# A Three-Helix Minibinder on a Tryptophan-Bearing Loop

A tryptophan on a loop is the landmark of this site. It is large, flat and greasy, and helices 1 and 2 of the starting binder both rested against it. The target is a DUF4188 domain-containing protein from Sphingorhabdus, and the binder is a 65-residue minibinder of three helices.

Target sequence: MNEIYEGRWIARLDEPFVVLLIGIRINKPWHIHRWLPLVFQMSQMLRELNDNGDPGFLGGQTWFGRTTVLIQYWRSMEDLERYSTAKLPNRTPAWATFNEAVKATDSVGAYHELYAIEQGSYDNAFINMPRTLFSSVAPIRAVDDDSPFSGPSMAHGSRLSGPAPRFWGF

Starting binder sequence: METVEEAYKKYVKYVYEKEKNGDDSDEILEKAFNKFVKSIAKIMKETGLTLEEVLSIFRDALNEL

The two are predicted to dock like this:
Amino acid sequence: MNEIYEGRWIARLDEPFVVLLIGIRINKPWHIHRWLPLVFQMSQMLRELNDNGDPGFLGGQTWFGRTTVLIQYWRSMEDLERYSTAKLPNRTPAWATFNEAVKATDSVGAYHELYAIEQGSYDNAFINMPRTLFSSVAPIRAVDDDSPFSGPSMAHGSRLSGPAPRFWGF
Amino acid sequence: METVEEAYKKYVKYVYEKEKNGDDSDEILEKAFNKFVKSIAKIMKETGLTLEEVLSIFRDALNEL
């Protein structure tokens, strides 16, 4: 899944959805015995979702590092809540159980952000990218250089309020 | 040559002993951790093991401890 989509592409889903950002930070790396199990628990939860799916799960990605970022896309808040509170047959812990384990140690921090997204309430651009993040879970299409994330190319609105530099330098 | 598993087990046993004895300040453990990381980096370079493979070895070894 490493095909590069050259040029500028956008991703759009014609229905509402939910974005979950969740992760941990390794505050004391020398406490490897405390944080390593949590890293593997998180990886197992992701793998089970990716392999087995859930009717409400659209897809997700993880970047591991000192601060790990897991980004998930869900069809609805209800679907995510149902999944998060369920006991899975393979004993994958729910995020509530994971959060309690994190609170038991000073070696690891945890966070989450949850966003309910209305249809049409967002914008994006993927330039010379493989399908990743939202572009891996929603239909994509090629677009002209005038995409909303081109900064000054948003001539109608942004020029009246002053120049927006290309926000990501594109 | 020391294996990734051997290096990991030595490090974790050291940490457990320091915790048991109340001698587990961040300074003491961080110094030991830095030596451990250097050892792992050297082994990875010599063996061609990827980070994912190394972490899996750590997981298995931790379950034994």

The tryptophan is the target's Trp30. Around it lie the target's Pro29, Ile32 and His33, then a helix carrying Leu36, Pro37 and Phe40, and a strand and loop running from Thr62 to Arg66. In the starting design, the binder's Phe33 and Leu29 lay against Trp30, while its Tyr8 and Phe58 met Ile32. The binder's Arg59 covered Phe40.

Structures and binding effects alike were computed, never measured; they are plausible, but they remain predictions. Each round below changed the baseline, meaning the best design so far.

## Ile32 and the Phe40 helix

In the first round, the pair of edits tyrosine 8 to phenylalanine and leucine 51 to alanine was, by prediction, likely an improvement. Residue 8 sits on helix 1, and its ring lay against the target's Ile32 both before and after. Residue 51, on helix 3, had no lasting contact with the target in either form. Phenylalanine lacks tyrosine's polar hydroxyl, which may suit a greasy isoleucine better, but the two edits were not separated. Both were carried forward into the new baseline.

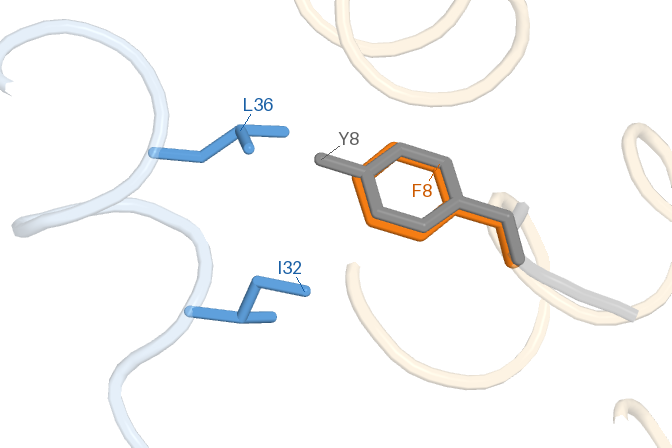
Tyrosine 8 to phenylalanine beside the target's Ile32 and Leu36, with the old side chain gray, the new one orange and the target's residues blue. Here and below, any dashes link polar atoms that lie close in one sampled model; a bond that most other predictions lack is treated as absent in the text.

The next round brought three edits on helix 3: glutamate 53 to aspartate, serine 56 to glutamine and arginine 59 to methionine. Binding by this variant was predicted to trail that of the baseline by a wide margin. Beforehand, Arg59 lay along the target's Phe40, Ser56 only grazed the same residue, and Glu53 had no lasting contact. The model of the variant was too uncertain to show what replaced them, so the contacts don't explain the result or single out an edit. The baseline stayed as it was.

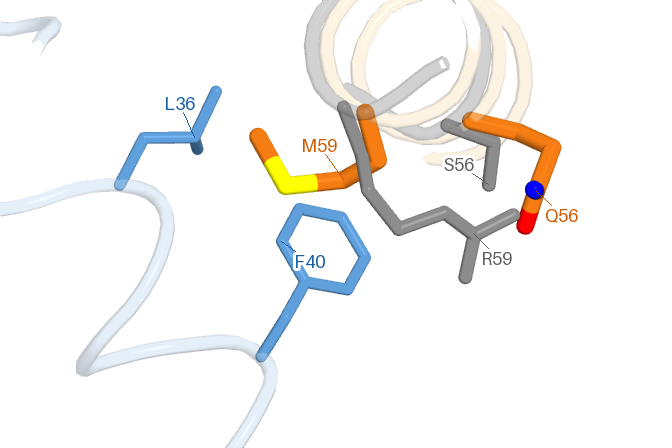
Arginine 59 to methionine and serine 56 to glutamine near the target's Leu36 and Phe40, with the variant laid onto the earlier pose.

Then came the variant with aspartate 26 to glutamate, phenylalanine 58 to methionine and arginine 59 to methionine: a keeper, predicted to bind the target better. On helix 2, Asp26 had paired its charge with the target's Lys28 and hydrogen-bonded to Trp30; Glu26 kept only its packing against Trp30. On helix 3, Phe58 had met Ile32, whereas Met58 reached Trp35, Leu36 and Phe64. Met59 still covered Phe40 and added Leu36 and Pro37.

The binder also shifted. Phe8 gained Leu36 and Val12 gained Ile32, while Tyr16 and Glu19 lost His33. The two uncharged methionines probably suited this greasy surface, although the gain belongs to the set. Methionine 59 had also been in the previous, unsuccessful set, so its company mattered. All three edits joined the baseline.

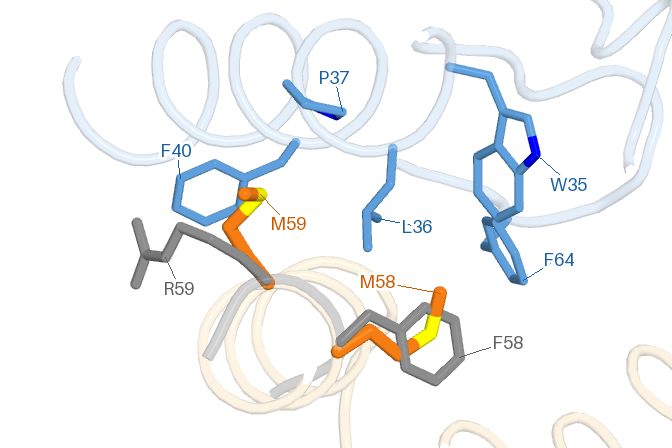
Phenylalanine 58 to methionine and arginine 59 to methionine among the target's Trp35, Leu36, Pro37, Phe40 and Phe64, with the old binder laid onto the new pose.

## Trp30 and its neighbors

With glutamate 26 to glutamine and glutamate 30 to isoleucine, both on helix 2, the predicted hold of the binder on the target loosened badly. In the baseline, Glu26 rested against Trp30. Glu30 did more, touching the target's Pro29 and Trp30 and forming a salt bridge with its Arg66. No trustworthy arrangement emerged for the variant. A likely factor is charge, since isoleucine cannot form a salt bridge with Arg66, but the edits came together. Neither was kept.

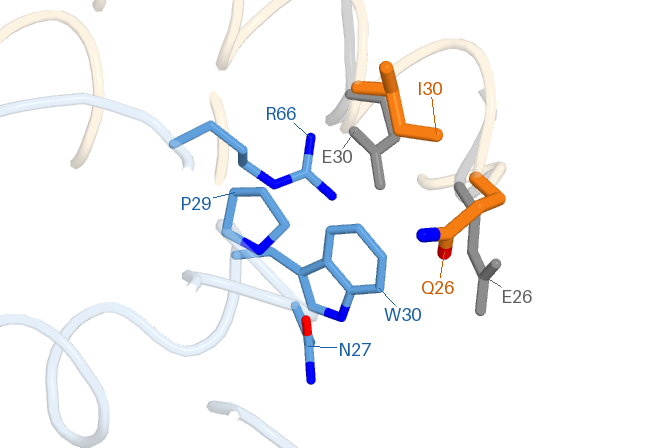
Glutamate 30 to isoleucine and glutamate 26 to glutamine near the target's Asn27, Pro29, Trp30 and Arg66, with the variant laid onto the earlier pose.

The following round stayed on helix 1. In the presence of phenylalanine 8 to tryptophan, valine 15 to serine and glutamate 19 to alanine, predicted binding to the target appeared greatly diminished. Phe8 had been lying against the target's Ile32 and Leu36, and Val15 against Trp30 and Ile32; Glu19 merely brushed Trp30. The variant's pose could not be modelled with confidence. Serine is smaller and more polar than valine, which may have weakened the greasy contact there, though the other edits could matter as much. The baseline was unchanged.

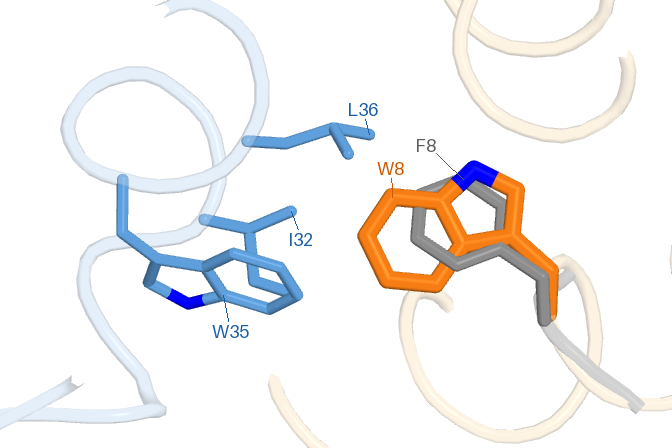
Phenylalanine 8 to tryptophan near the target's Ile32, Trp35 and Leu36, with the variant laid onto the earlier pose.

So, the variant with glutamate 30 to glutamine, leucine 55 to tyrosine and leucine 62 to glutamine versus the baseline: the variant was predicted to bind far weaker. Gln30 still lay against Trp30 but lost Pro29 and the salt bridge with Arg66. On helix 3, Tyr55 exchanged the target's Val39 and Phe64 for Leu36. Gln62 gave up Ile32 and Leu36, keeping His33 and hydrogen-bonding to its backbone.

The binder shifted as well: Tyr16 regained His33, but Val12 lost Ile32 and Val15 lost Trp30. Glutamine's lack of charge probably accounts for the missing salt bridge; how much each edit cost is unknown. None was carried forward.

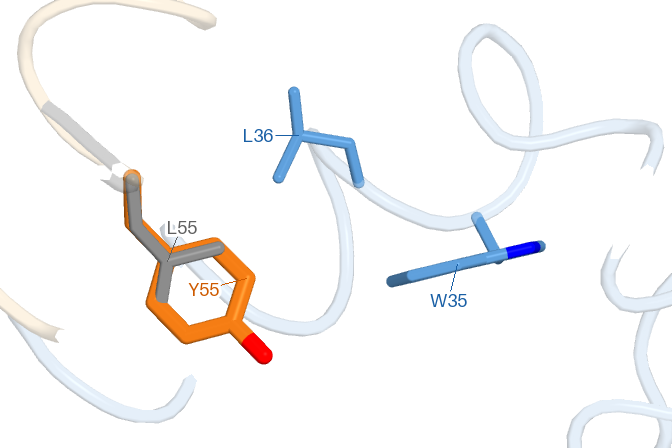
Leucine 55 to tyrosine near the target's Trp35 and Leu36, with the old binder laid onto the new pose.

Valine 15 to isoleucine, glutamate 26 to aspartate and methionine 59 to glutamine made up the next set, which was likely a large setback by prediction. Ile15 stayed on Trp30 but lost Ile32, and Asp26 still rested against Trp30. Gln59 kept Pro37 and Phe40 but let go of Leu36. Elsewhere, the binder's Glu52 gained a salt bridge with the target's Arg47, while Phe33 lost Ile26 and Arg66, and Ile40 lost Phe64. Glutamine is more polar than methionine and so perhaps a poorer match for Leu36, though the edits were not tested apart. The baseline held.

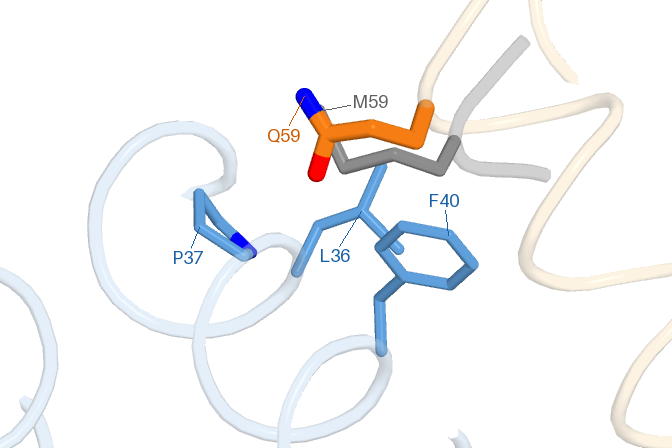
Methionine 59 to glutamine beside the target's Leu36, Pro37 and Phe40.

## Ile32, His33 and Leu36

A round pairing valine 12 to arginine on helix 1 with glutamate 52 to valine on helix 3 came next, and binding by this variant was predicted to trail that of the baseline by far. Val12 had been set against the target's Ile32. Glu52 had lain on the target's Ser43 and hydrogen-bonded to Thr62. The new contacts could not be read from so uncertain a model. A charged arginine is plausibly a poor partner for Ile32, but the loss of Glu52 may have contributed. Both edits were dropped.

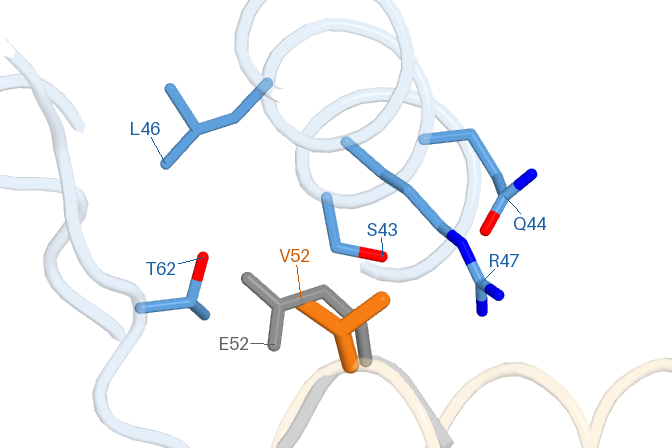
Glutamate 52 to valine near the target's Ser43, Gln44, Leu46, Arg47 and Thr62, with the variant laid onto the earlier pose.

The variant with glutamate 30 to aspartate and leucine 62 to phenylalanine came out as no gain, no loss in predicted binding. Asp30 kept the salt bridge with the target's Arg66 but not the packing against Pro29 and Trp30. Phe62 met the same residues as the leucine: Ile32, His33 and Leu36. The binder's Asn34 gained a hydrogen bond to Arg66, and Val15 lost Ile32. The likeliest reading is that negative charge at 30 and a greasy side chain at 62 were both preserved. The baseline kept its original residues.

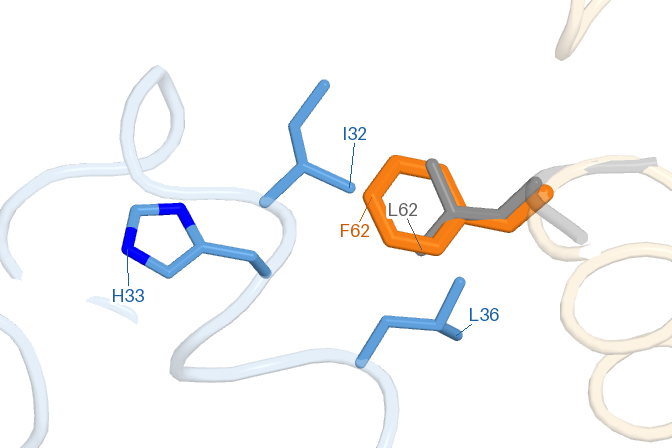
Leucine 62 to phenylalanine against the target's Ile32, His33 and Leu36.

With valine 12 to isoleucine, glutamate 30 to phenylalanine, phenylalanine 33 to methionine and leucine 55 to alanine, the hold of the binder on the target was predicted to loosen greatly. These positions had covered much of the site: Val12 on Ile32, Glu30 on Pro29, Trp30 and Arg66, Phe33 on Ile26, Pro29, Trp35 and Arg66, and Leu55 on Val39 and Phe64. No reliable pose showed what took their place. Phenylalanine 30 has no charge to offer Arg66, a probable cost, but four edits at once leave the blame unassigned. The baseline remained.

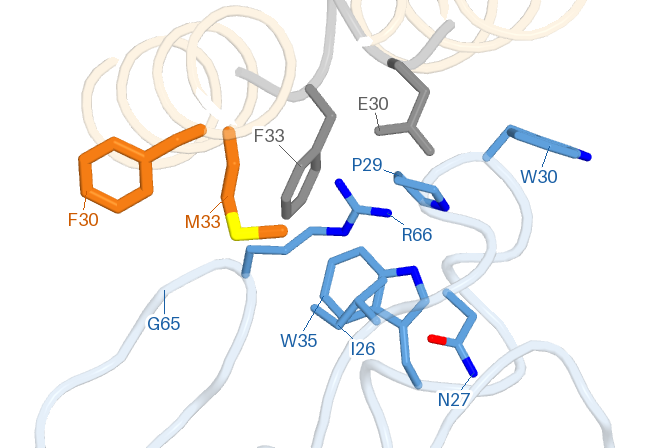
Phenylalanine 33 to methionine and glutamate 30 to phenylalanine near the target's Ile26, Asn27, Pro29, Trp30, Trp35, Gly65 and Arg66.

## From Phe64 to Arg66

In the presence of valine 15 to glycine, isoleucine 40 to leucine and alanine 51 to serine, binding to the target appeared diminished in the predictions. Gly15 was left with a faint touch on Trp30. Leu40 lost the target's Phe64, and Ser51 lost Thr62 and Phe64, which Ala51 had come to touch in the baseline. As the binder shifted, Tyr11, Tyr14 and Glu19 moved onto Trp30 while Glu26 and Glu30 left it. Glycine has no side chain with which to replace valine's packing, a probable part of the loss. The edits were set aside.

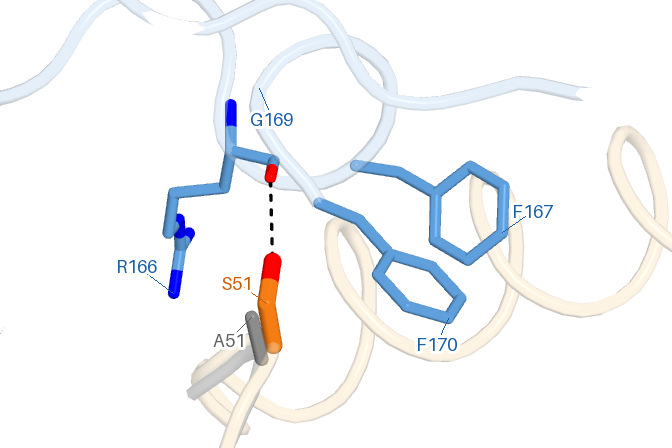
Alanine 51 to serine, drawn with the target's Arg166, Phe167, Gly169 and Phe170 and with the old binder laid onto the new pose.

So, the variant with tyrosine 16 to phenylalanine, phenylalanine 33 to glutamate, leucine 55 to proline and methionine 59 to phenylalanine versus the baseline: the variant was predicted to bind weaker. The binder took up a different pose. Phe59 now met Ile26, Pro29, Trp35 and Arg66, the very residues Phe33 had covered, along with Gly65. Glu33 only skimmed Trp30, Ile32 and His33. Pro55 moved to Pro29 and Trp30, and Phe16 to Phe40. A charged glutamate probably could not stand in for phenylalanine's greasy packing, but so broad a rearrangement hides each edit's share. The baseline was retained.

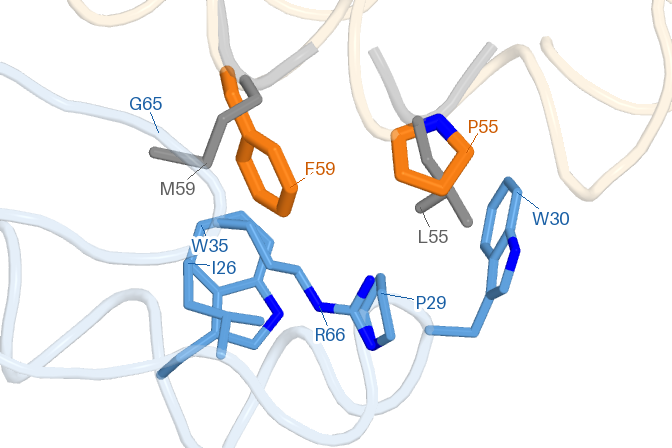
Methionine 59 to phenylalanine and leucine 55 to proline near the target's Ile26, Pro29, Trp30, Trp35, Gly65 and Arg66, with the old binder laid onto the new pose.

Glutamate 30 to aspartate, phenylalanine 33 to tyrosine and glutamate 53 to arginine were, together, likely a severe setback by prediction. This time Asp30 touched only Trp30, without the salt bridge to Arg66. Tyr33 held Pro29 and gained Trp30 but lost Ile26, Trp35 and Arg66. Arg53, like Glu53, found no lasting partner. Val15, Ile40 and Ala51 also lost contacts, with Ile32, Phe64 and Thr62 respectively. Tyrosine's added polar group may have suited the greasy surroundings less well, though that remains a guess within a mixed set. No edit was kept.

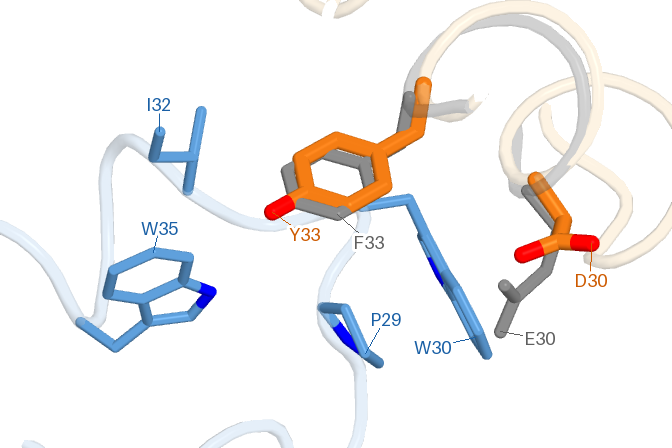
Phenylalanine 33 to tyrosine and glutamate 30 to aspartate near the target's Pro29, Trp30, Ile32 and Trp35, with the old binder laid onto the new pose.

Another round combined leucine 29 to tyrosine, glutamate 52 to aspartate and serine 56 to lysine, and binding by the variant was predicted to trail that of the baseline. Tyr29 still lay against Trp30. Asp52 hydrogen-bonded to Ser43 rather than Thr62 and gained a salt bridge with Arg47, while Lys56 settled on Phe40. Against these gains, Glu30 lost its packing on Pro29 and Trp30, and Ile40 lost Phe64. Those losses may have outweighed the new contacts, but nothing isolates their cause. The baseline carried on.

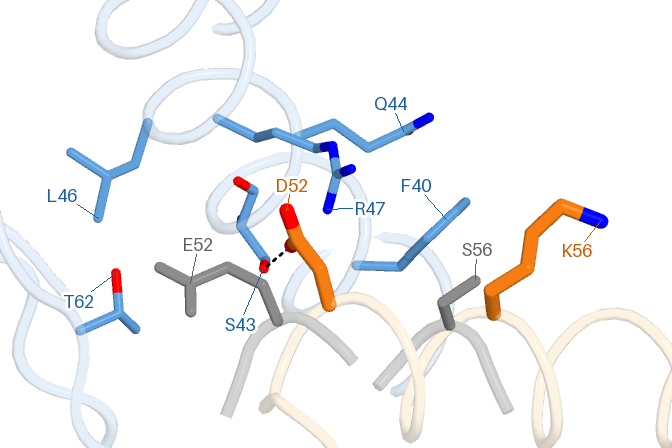
Glutamate 52 to aspartate and serine 56 to lysine near the target's Phe40, Ser43, Gln44, Leu46, Arg47 and Thr62.

The variant with phenylalanine 8 to threonine, glutamate 30 to glycine, phenylalanine 33 to threonine and leucine 62 to threonine was a drop, predicted to bind the target far worse. Phe8 and Leu62 had shared the target's Ile32 and Leu36, with Leu62 also on His33, while Glu30 and Phe33 had covered the Pro29 and Arg66 region. The model gave no dependable view of the replacements. Threonine is smaller and more polar than phenylalanine or leucine, so greasy contact was probably lost, on top of the charge at 30. The baseline stood.

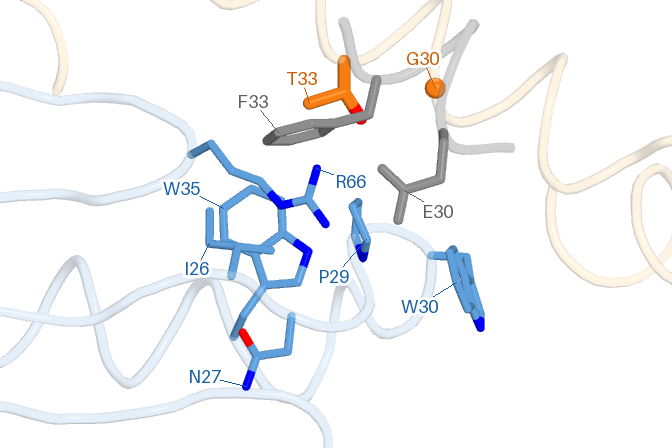
Phenylalanine 33 to threonine and glutamate 30 to glycine near the target's Ile26, Asn27, Pro29, Trp30, Trp35 and Arg66, with the variant laid onto the earlier pose.

## Ser43, Arg47 and Thr62

With isoleucine 28 to valine, valine 37 to leucine, glutamate 52 to aspartate and leucine 55 to isoleucine, the predicted hold of the binder on the target tightened. Leu37, on helix 2, lay against Phe64, Gly65 and Arg66, where Val37 had barely met Gly65. Asp52 hydrogen-bonded to both Ser43 and Thr62 and also rested on Arg47. Ile55 kept Val39 and Phe64 and added Phe40 and Ser43. Residue 28 had no lasting contact either way, and Met58 lost Trp35. Leucine's larger side chain probably helped at 37, but the credit is shared. All four edits entered the baseline.

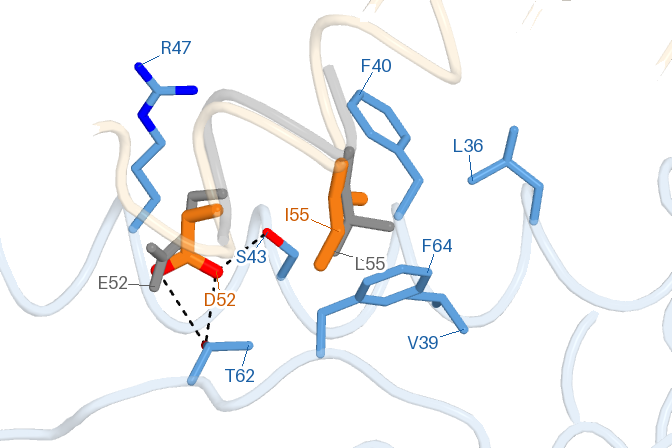
Leucine 55 to isoleucine and glutamate 52 to aspartate among the target's Leu36, Val39, Phe40, Ser43, Arg47, Thr62 and Phe64.

In the presence of leucine 29 to phenylalanine, asparagine 34 to alanine and serine 56 to glutamine, predicted binding to the target appeared unaffected. Phe29 lay against Trp30 as Leu29 had. Ala34 lost a slight touch on Arg66, and Gln56 sat more firmly on Phe40 but no longer reached Arg47. Glu30 lost its packing on Trp30. Phenylalanine and leucine are both greasy, which may explain why the swap at 29 was tolerated. The baseline was left alone.

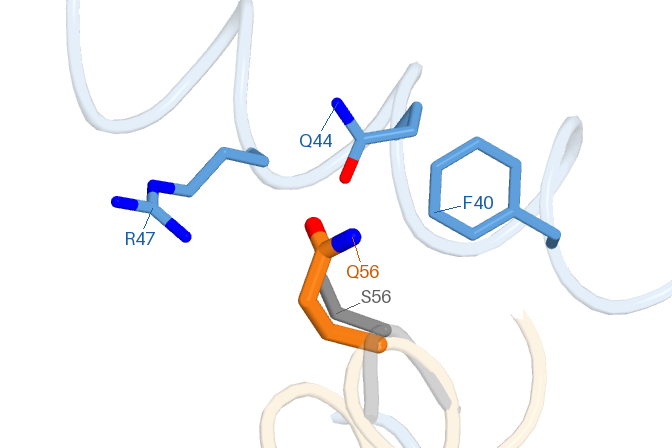
Serine 56 to glutamine near the target's Phe40, Gln44 and Arg47.

So, the variant with alanine 51 to tyrosine, glutamate 53 to aspartate and methionine 59 to leucine versus the baseline: the variant was predicted to bind far weaker. Tyr51 kept Thr62 and Phe64, lost Trp63, and spread onto Val39, Ser43 and Thr68. Asp53 just reached Arg47, and Leu59 kept Leu36 and Phe40 but lost Pro37. Meanwhile Asp52 lost both its hydrogen bond and its packing with Thr62. Tyrosine is much bulkier than alanine and may have crowded Asp52 out, though the three edits were not separated. The baseline did not change.

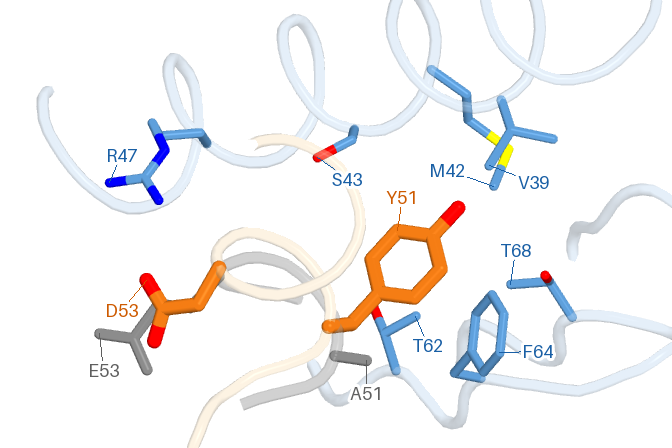
Alanine 51 to tyrosine and glutamate 53 to aspartate near the target's Val39, Met42, Ser43, Arg47, Thr62, Phe64 and Thr68.

## The best design

The best design overall was the baseline set when leucine 37, aspartate 52 and isoleucine 55 came in with valine 28. It also carried phenylalanine 8, glutamate 26, alanine 51 and methionines 58 and 59, and it was predicted to bind far better than the starting design.

Best binder sequence: METVEEAFKKYVKYVYEKEKNGDDSEEVLEKAFNKFLKSIAKIMKETGLTADEVISIMMDALNEL

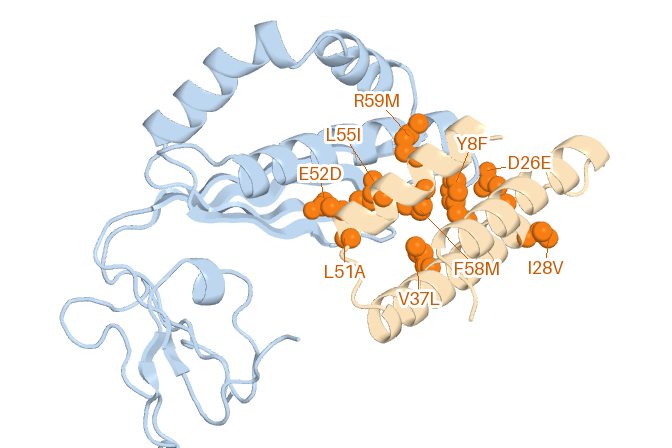
The whole final complex, with the target pale blue, the binder pale orange and the side chains that differ from the start shown as orange spheres.

## What this target wants from a binder

Every round changed several residues, so these lessons are what the predictions favored, not proven rules. Around the target's Trp30 and Ile32, they favored greasy side chains on helix 1: phenylalanine at 8 and valine at 12 and 15. Every other residue tried at 12 or 15 came in a losing set. Leucine at 29 also suited Trp30, and phenylalanine there was tolerated.

Position 30 favored a negative charge facing the target's Arg66. Each set that removed it lost, while aspartate broke even once and lost once. Nearby, phenylalanine 33 covered Ile26, Pro29, Trp35 and Arg66, and every set that replaced it fared worse. Leucine at 37 came in with a winning set and extended that cover to Phe64.

On helix 3, the predictions favored methionine at 58 and 59 over Leu36 and its neighbors, and leucine at 62, where phenylalanine was tolerated but glutamine and threonine came in losing sets. Isoleucine at 55 met Val39, Phe40 and Phe64. Small alanine at 51 left room beside aspartate 52, which bonded to Ser43 and Thr62; that aspartate appeared in one winning set and one losing set, so its value depends on its company.

The things to avoid, on this evidence, are an uncharged residue at 30, polar or shrunken side chains on the greasy patch, and bulk at 51.